Interface edits in a nanobody designed against a Bacillus taeanensis 2Fe-2S ferredoxin-type protein

The surface that the nanobody covers on this 2Fe-2S ferredoxin-type domain-containing protein from Bacillus taeanensis consists mainly of a short helix and its flanking loops. The helix presents an aspartate, a leucine and a threonine, and the loops add a phenylalanine, a tyrosine and several lysines. Every structure and outcome described here reflects a computed view of the interface, not a laboratory measurement.

Target sequence: MPKKMSASNASISHPLLYSKKSPLKGITLNQTIQLLQNQSSFSVSLKKGFTLLDAALTQNQKINYKCKKGKCGKCTVQILTGANLLSESTKSETEKLGSLLDNGYRLACQACFVN

Starting nanobody sequence: QVQLQESGGGLVQPGGSLRLSCAASGSINEDTKMGWYRQVPGKERELVATIEYDGSANFADSARGRFTISRGNAKNTVYLQMNNLKPEDTAVYYCWSFDRGRGGEETWGQGTQVTVSS

Predicted starting complex, target first:
Amino acid sequence: MPKKMSASNASISHPLLYSKKSPLKGITLNQTIQLLQNQSSFSVSLKKGFTLLDAALTQNQKINYKCKKGKCGKCTVQILTGANLLSESTKSETEKLGSLLDNGYRLACQACFVN
Amino acid sequence: QVQLQESGGGLVQPGGSLRLSCAASGSINEDTKMGWYRQVPGKERELVATIEYDGSANFADSARGRFTISRGNAKNTVYLQMNNLKPEDTAVYYCWSFDRGRGGEETWGQGTQVTVSS
């Protein structure tokens, strides 16, 4: 919110001068997923050709898992932001998660980063 | 602490075939995924194919239908059979391993050149 003071400070006080967290679409690298697992939050950057689980592990985001086949549900996570970076739900995810898919839940071992 | 040795690259005419081999040393287990990436100069490495310890394979769209990936009997060798090669398949091919049990450690081979040219 710009201040209505002199032009020297009010019009620029906090726009993109602090662009360390750029709000502009197209300039922001929307290549990161924010997610929750068991009340813990994780941040996983896009990694081509990887499942969400494997990308997370390479980035020291230690998401719980077990079977890696979409059967056990131990890798269930809730996507908070960045869902567009992930493949559509698989049949295994539909069978395991059902309506939880509508609330942003995915199996990290089944969800793959799309380009 | 896996080490990878690649072999099998070379020059081949369009439509030809090559088989790449990658021998891994060190611990290979259920948490080890292996595969192949390739890189054209000036571009980032791109996935070609991966194989899980149990033999389950995945392919990039560019490789699907033309390439197959398999493991040797001892599980420590991975093969990439490349058929119907095209000039756009020309690249340095890197063997790759990924160890979930070591926090997602990635290991890369030194690369083998594949050139498809008449």

Residues are numbered sequentially along each chain, not by an antibody scheme. Edits are always to the 118-residue binder, and each mutant is built from and compared with the baseline, the best design so far.

The first mutant changes Lys33 to Leu in CDR1, where the lysine forms a salt bridge with target Asp54. The edit is predicted to be strongly unfavorable for binding. No reliable pose emerges, probably because this version of the binder depends on a charge pair that leucine cannot form.

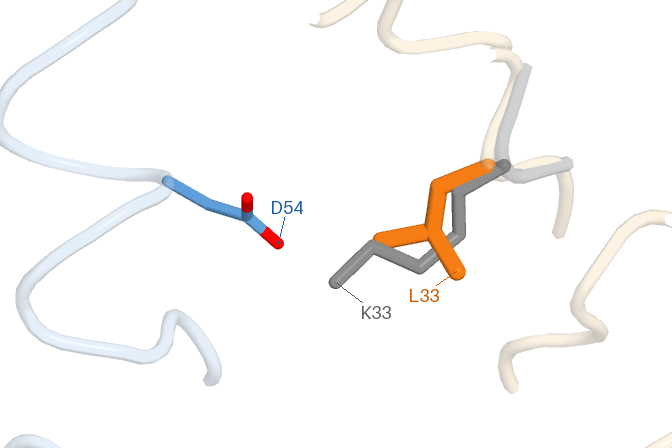
Lys33 to Leu is laid onto the baseline pose near target Asp54, with the old side chain gray, the new one orange and the target residue blue. These views use one predicted model apiece and draw its polar contacts as dashes; the description keeps to bonds found in a majority of the models.

Phe98 to Leu alters a CDR3 residue that rests against target Phe50, Asp54 and Thr58. Incorporating it is expected to boost affinity, and the mutant becomes the baseline. Leu98 stays hydrophobic but retains only the contact with target Asp54, so the contacts do not explain the gain.

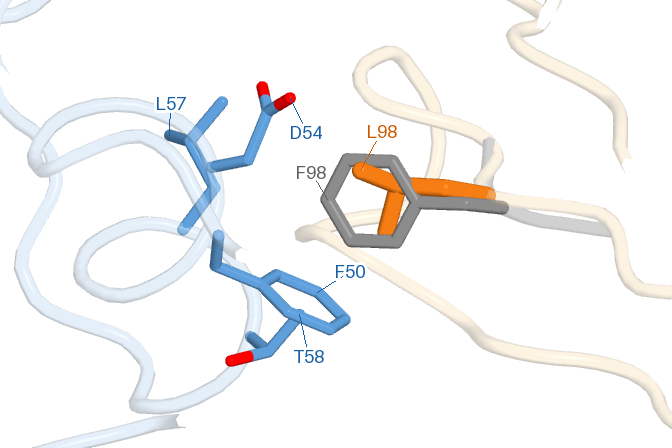
Phe98 to Leu is shown with target Phe50, Asp54, Leu57 and Thr58.

The next mutant combines Asp31 to Ser, Arg100 to Gln and Gly104 to Glu. Asp31 in CDR1 pairs with target Lys68. In CDR3, Arg100 pairs with target Asp54 and lies against Leu57 and Lys68, while Gly104 grazes target Leu57 and Thr58. In the model, these edits within the binding region strongly disfavor binding to the target. The binder has no dependable placement, plausibly because salt bridges are removed, although no single edit can be blamed.

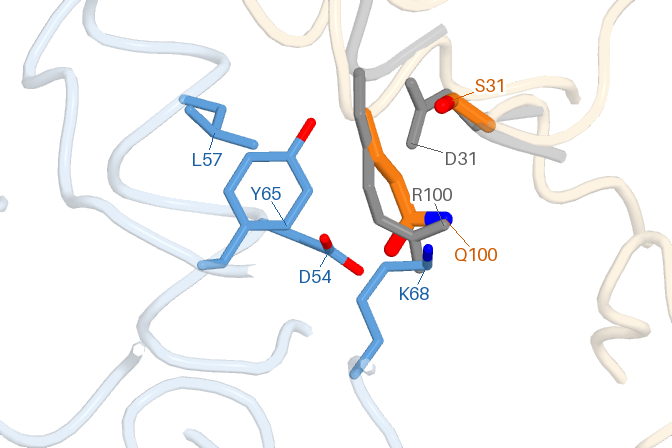
Arg100 to Gln and Asp31 to Ser are laid onto the baseline pose beside target Asp54, Leu57, Tyr65 and Lys68.

Another mutant carries Lys33 to Val, Asp54 to Ser and Gly103 to Pro. Lys33 pairs with target Asp54, the binder's own Asp54 in CDR2 pairs with target Lys69, and Gly103 in CDR3 brushes target Leu57 and Thr58. As far as predicted binding goes, the combination is highly detrimental. The pose is uncertain. Lost charge pairing is a likely cause, but it cannot be separated from the effect of the proline.

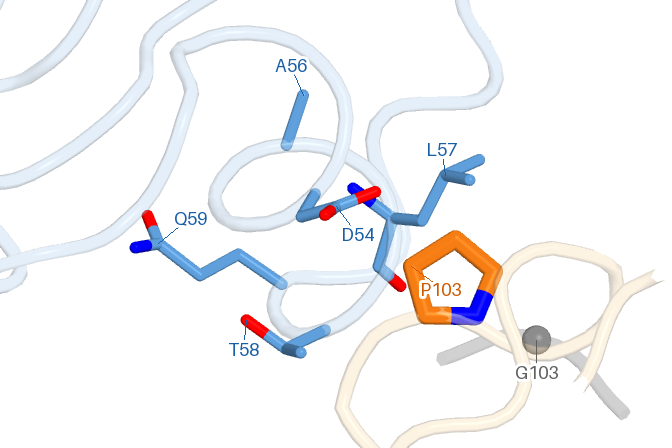
Gly103 to Pro is laid onto the baseline pose near target Asp54, Leu57 and Thr58.

Gly104 to Ser adds a small polar side chain where CDR3 only skims target Leu57 and Thr58. Computed affinity decreases relative to the baseline. Ser104 meets target Leu57, binder Tyr37 gains contact with target Phe50, and binder Leu98 reaches target Thr58. These added contacts do not account for the decline, which may reflect a need for glycine's backbone freedom.

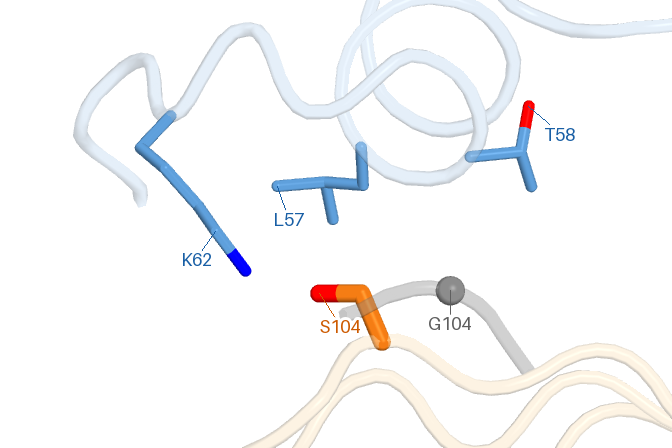
Gly104 to Ser is shown with target Leu57, Thr58 and Lys62.

Arg100 to Leu replaces the side chain that bridges to target Asp54 and lies along target Leu57 and the like-charged Lys68. The edit is predicted to be very unfavorable for binding, and it leaves no trustworthy pose. The reach and charge of arginine appear to be worth more than relief of any repulsion from target Lys68.

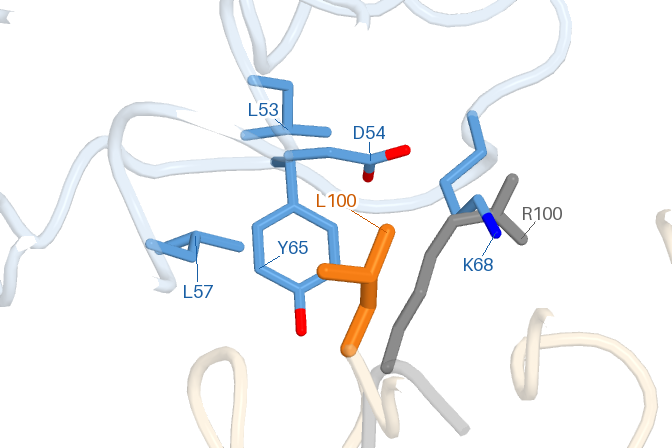
Arg100 to Leu is shown with target Asp54, Leu57, Tyr65 and Lys68.

Glu30 to Asp shortens an acidic CDR1 residue in marginal contact with target Lys68. Incorporating it is expected to raise affinity, and it joins Leu98 in the baseline. Asp30 keeps both the charge and the marginal contact, so the interface offers no clear reason for the improvement.

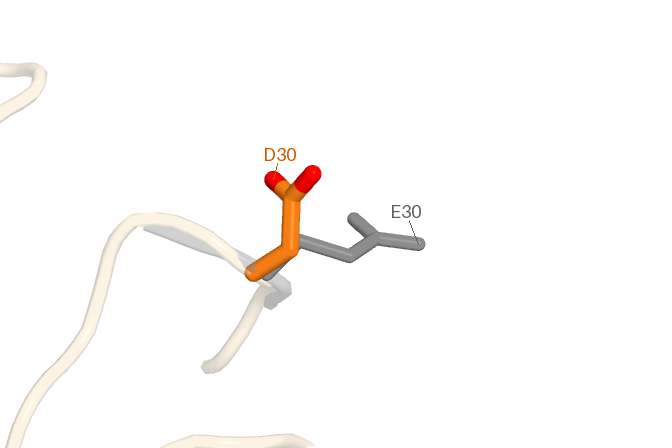
Glu30 to Asp is shown with the earlier binder laid onto the new pose and no target residue close enough to draw.

Leu98 to Phe, Gly103 to Leu and Gly104 to Ala together enlarge residues of CDR3. Leu98 contacts target Asp54, both glycines lightly touch target Leu57, and Gly104 also grazes target Thr58. These edits in the binding loop strongly disfavor modelled binding to the target. Phe98 sits against target Asp54 and Thr58, and Ala104 against target Leu57, but Leu103 finds no lasting partner. Binder Glu44 gains a salt bridge with target Lys48, while binder Glu106 loses its packing against target Thr58. Replacing both glycines may distort the loop, although the edits are not separated.

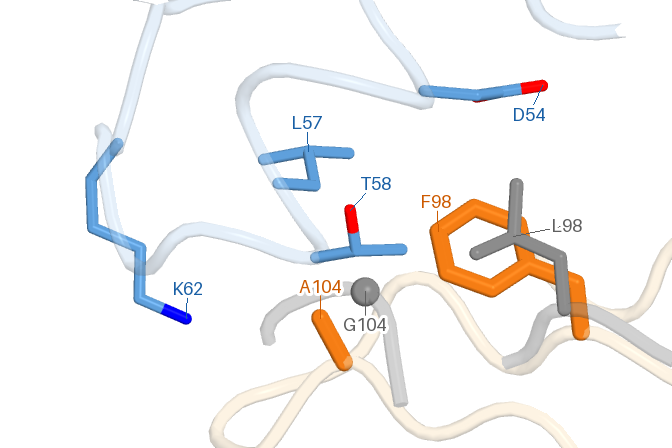
Leu98 to Phe and Gly104 to Ala are shown with target Asp54, Leu57, Thr58 and Lys62.

The next mutant combines Lys33 to Leu, Leu98 to Phe and Gly103 to Pro. In the baseline, Lys33 pairs with target Asp54, Leu98 rests on that same residue, and Gly103 brushes target Leu57. For predicted binding to the target, the combination is highly beneficial, and all three edits enter the baseline alongside Asp30.

The pose shifts. Leu33 only skims target Phe50 and Asp54, Phe98 lies on target Leu57 and Thr58, and Pro103 fits against target Leu57 and Lys62. Binder Leu47 and Thr50 now meet target Phe50, and binder Gly104 forms a backbone-to-backbone hydrogen bond with target Leu57. Nonpolar packing and a stiffer loop plausibly outweigh the lost salt bridge in this arrangement. Each edit also occurs in an earlier mutant that fares poorly, so the benefit seems to depend on their context and belongs to no one edit.

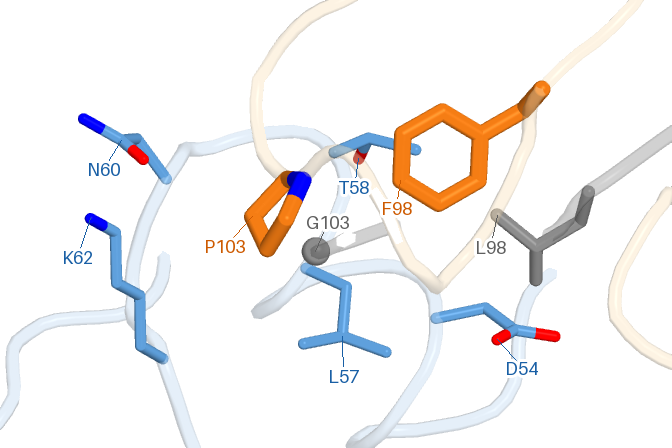
Leu98 to Phe and Gly103 to Pro are shown with target Asp54, Leu57, Thr58, Asn60 and Lys62.

Asn58 to Ala removes a CDR2 amide that hydrogen bonds to the backbone of target Gly49. Computed affinity roughly matches that of the baseline, which keeps Asn58. Ala58 makes no persistent target contact, suggesting that the hydrogen bond contributes little net stability.

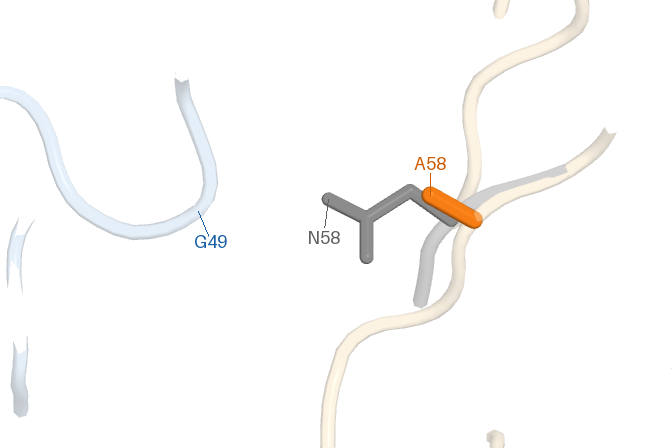
Asn58 to Ala is shown with target Gly49.

Glu106 to Pro changes a CDR3 residue that forms a salt bridge with target Lys47 and leans on target Thr58. The edit is predicted to be strongly unfavorable for binding. In a shifted pose, Pro106 hardly reaches target Thr58. Binder Arg100 gains a backbone hydrogen bond with target Tyr65, but binder Thr50 parts from target Phe50. Both the missing charge and the constrained backbone may contribute.

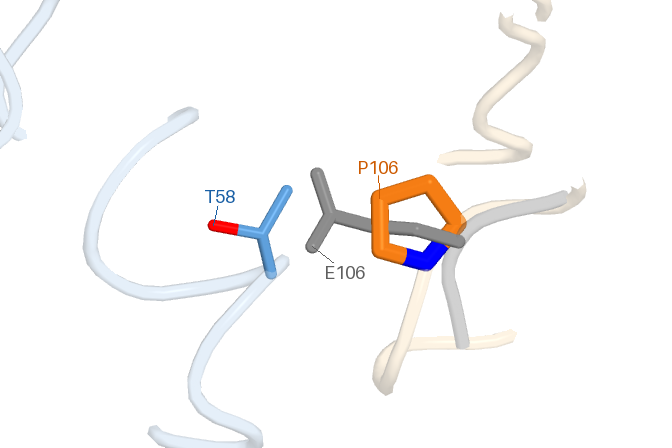
Glu106 to Pro is shown near target Thr58, with the earlier binder laid onto the new pose.

Phe98 to Val puts a small branched side chain in place of the ring covering target Leu57 and Thr58. Incorporating it is expected to reduce affinity sharply. No settled pose is found. Valine may be too short to span a gap that phenylalanine, or leucine in the earlier pose, can fill.

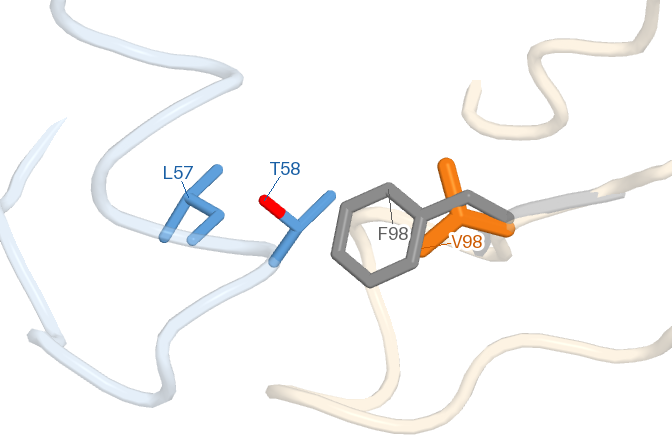
Phe98 to Val is laid onto the baseline pose beside target Leu57 and Thr58.

Leu33 to Phe enlarges a side chain that makes only glancing contact with target Phe50 and Asp54. This edit within CDR1 strongly disfavors modelled binding to the target. Phe33 presses against both residues, but the pose moves and binder Thr50 loses contact with target Phe50. The ring probably gains its contacts at the expense of the surrounding fit.

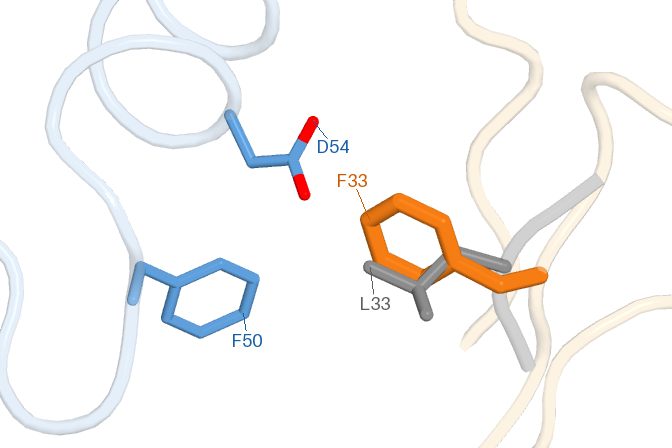
Leu33 to Phe is shown with target Phe50 and Asp54.

A further mutant carries Asp31 to Ser, Thr50 to Phe and Phe98 to Tyr. Asp31 packs against and hydrogen bonds to target Tyr65 while pairing with target Lys68. Thr50 in CDR2 contacts target Phe50, and Phe98 covers target Leu57 and Thr58. As far as predicted binding goes, the set is very detrimental. The binder adopts a different pose, in which Ser31 has no stable contact and the binder's new Phe50 meets target Leu100 and Tyr105. Tyr98 hydrogen bonds to the backbone of target Thr94 and Glu95 and rests on target Leu97 and Gly98. The relocation suggests that the edits jointly spoil the fit at the original site.

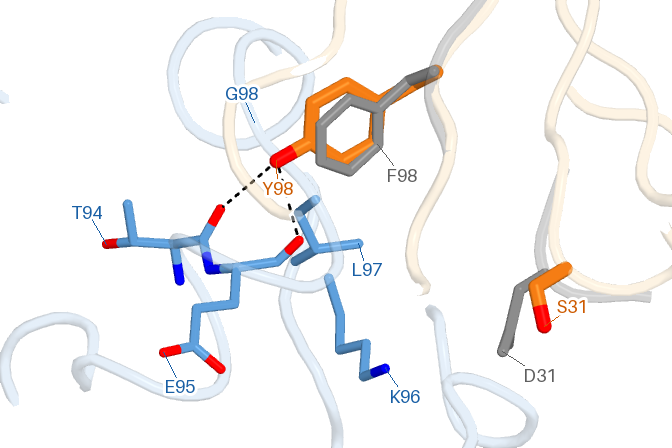
Phe98 to Tyr and Asp31 to Ser are shown with target Thr94 through Gly98, the earlier binder being laid onto the new pose.

Glu106 to Arg reverses the charge of the residue that pairs with target Lys47 and touches target Thr58. Computed affinity falls far below that of the baseline, and the binder cannot be placed reliably. Repulsion from target Lys47 is plausible, and the proline and arginine results together point to a need for the acidic group.

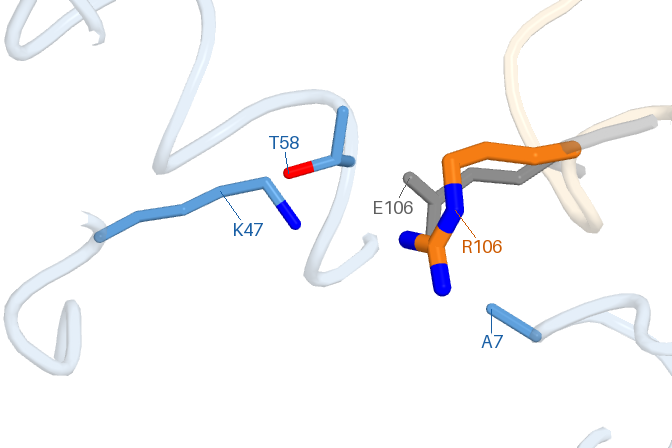
Glu106 to Arg is laid onto the baseline pose near target Ala7, Lys47 and Thr58.

Pro103 to Glu substitutes a flexible acid for the ring that sits against target Leu57 and Lys62. The edit is predicted to be highly unfavorable for binding. No convincing pose results, even though glutamate could in principle pair with target Lys62. The compact shape and backbone restraint of proline probably matter more in this pose.

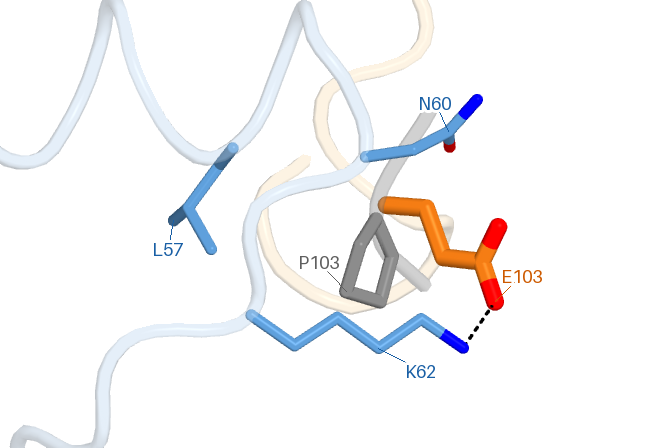
Pro103 to Glu is shown with target Leu57, Asn60 and Lys62.

The best design overall is the mutant that combines Lys33 to Leu, Leu98 to Phe and Gly103 to Pro on the Asp30 background. Its predicted binding is far better than that of the starting nanobody, and its interface is modelled with confidence. Because position 98 returns to phenylalanine, the net edits are Glu30 to Asp, Lys33 to Leu and Gly103 to Pro.

Final nanobody sequence: QVQLQESGGGLVQPGGSLRLSCAASGSINDDTLMGWYRQVPGKERELVATIEYDGSANFADSARGRFTISRGNAKNTVYLQMNNLKPEDTAVYYCWSFDRGRPGEETWGQGTQVTVSS

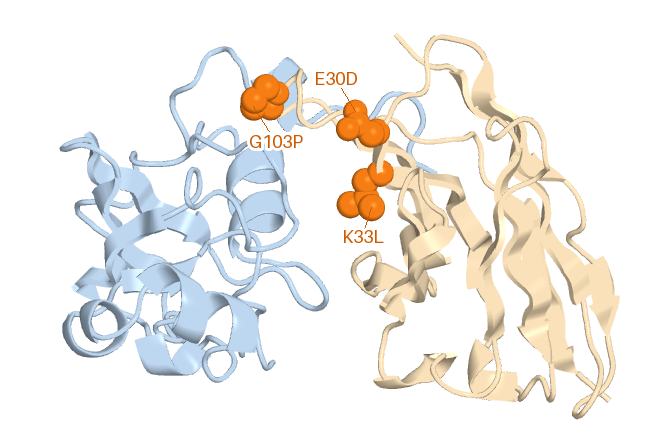
The whole final complex is shown with the target pale blue, the binder pale orange and the side chains that differ from the start as orange spheres.

The predictions favor a binder that covers the target's nonpolar patches and meets the surrounding charges with opposite ones. Target Phe50 is enclosed by binder Tyr37, Leu47, Thr50 and Trp96, and target Met5 is met by framework Arg45 and Trp108. Around target Leu57, the preferred residues are a large hydrophobic Phe98, a rigid Pro103 and a Gly104 whose backbone approaches closely. The favored salt bridges join binder Asp31 to target Lys68, binder Asp54 to target Lys69, binder Arg100 to target Asp54, and binder Glu106 to target Lys47, with single edits supporting the last two. Aspartate is preferred to glutamate at binder position 30, and Asn58 appears dispensable. Leucine at position 33 is favored in the final combination but not alone.

The predictions disfavor removing the charge at binder position 100 or 106, shrinking position 98 to valine, enlarging position 33 to phenylalanine, placing glutamate at 103 or adding a side chain at 104. An extra contact is no assurance of better predicted binding, particularly when it disturbs the fit nearby.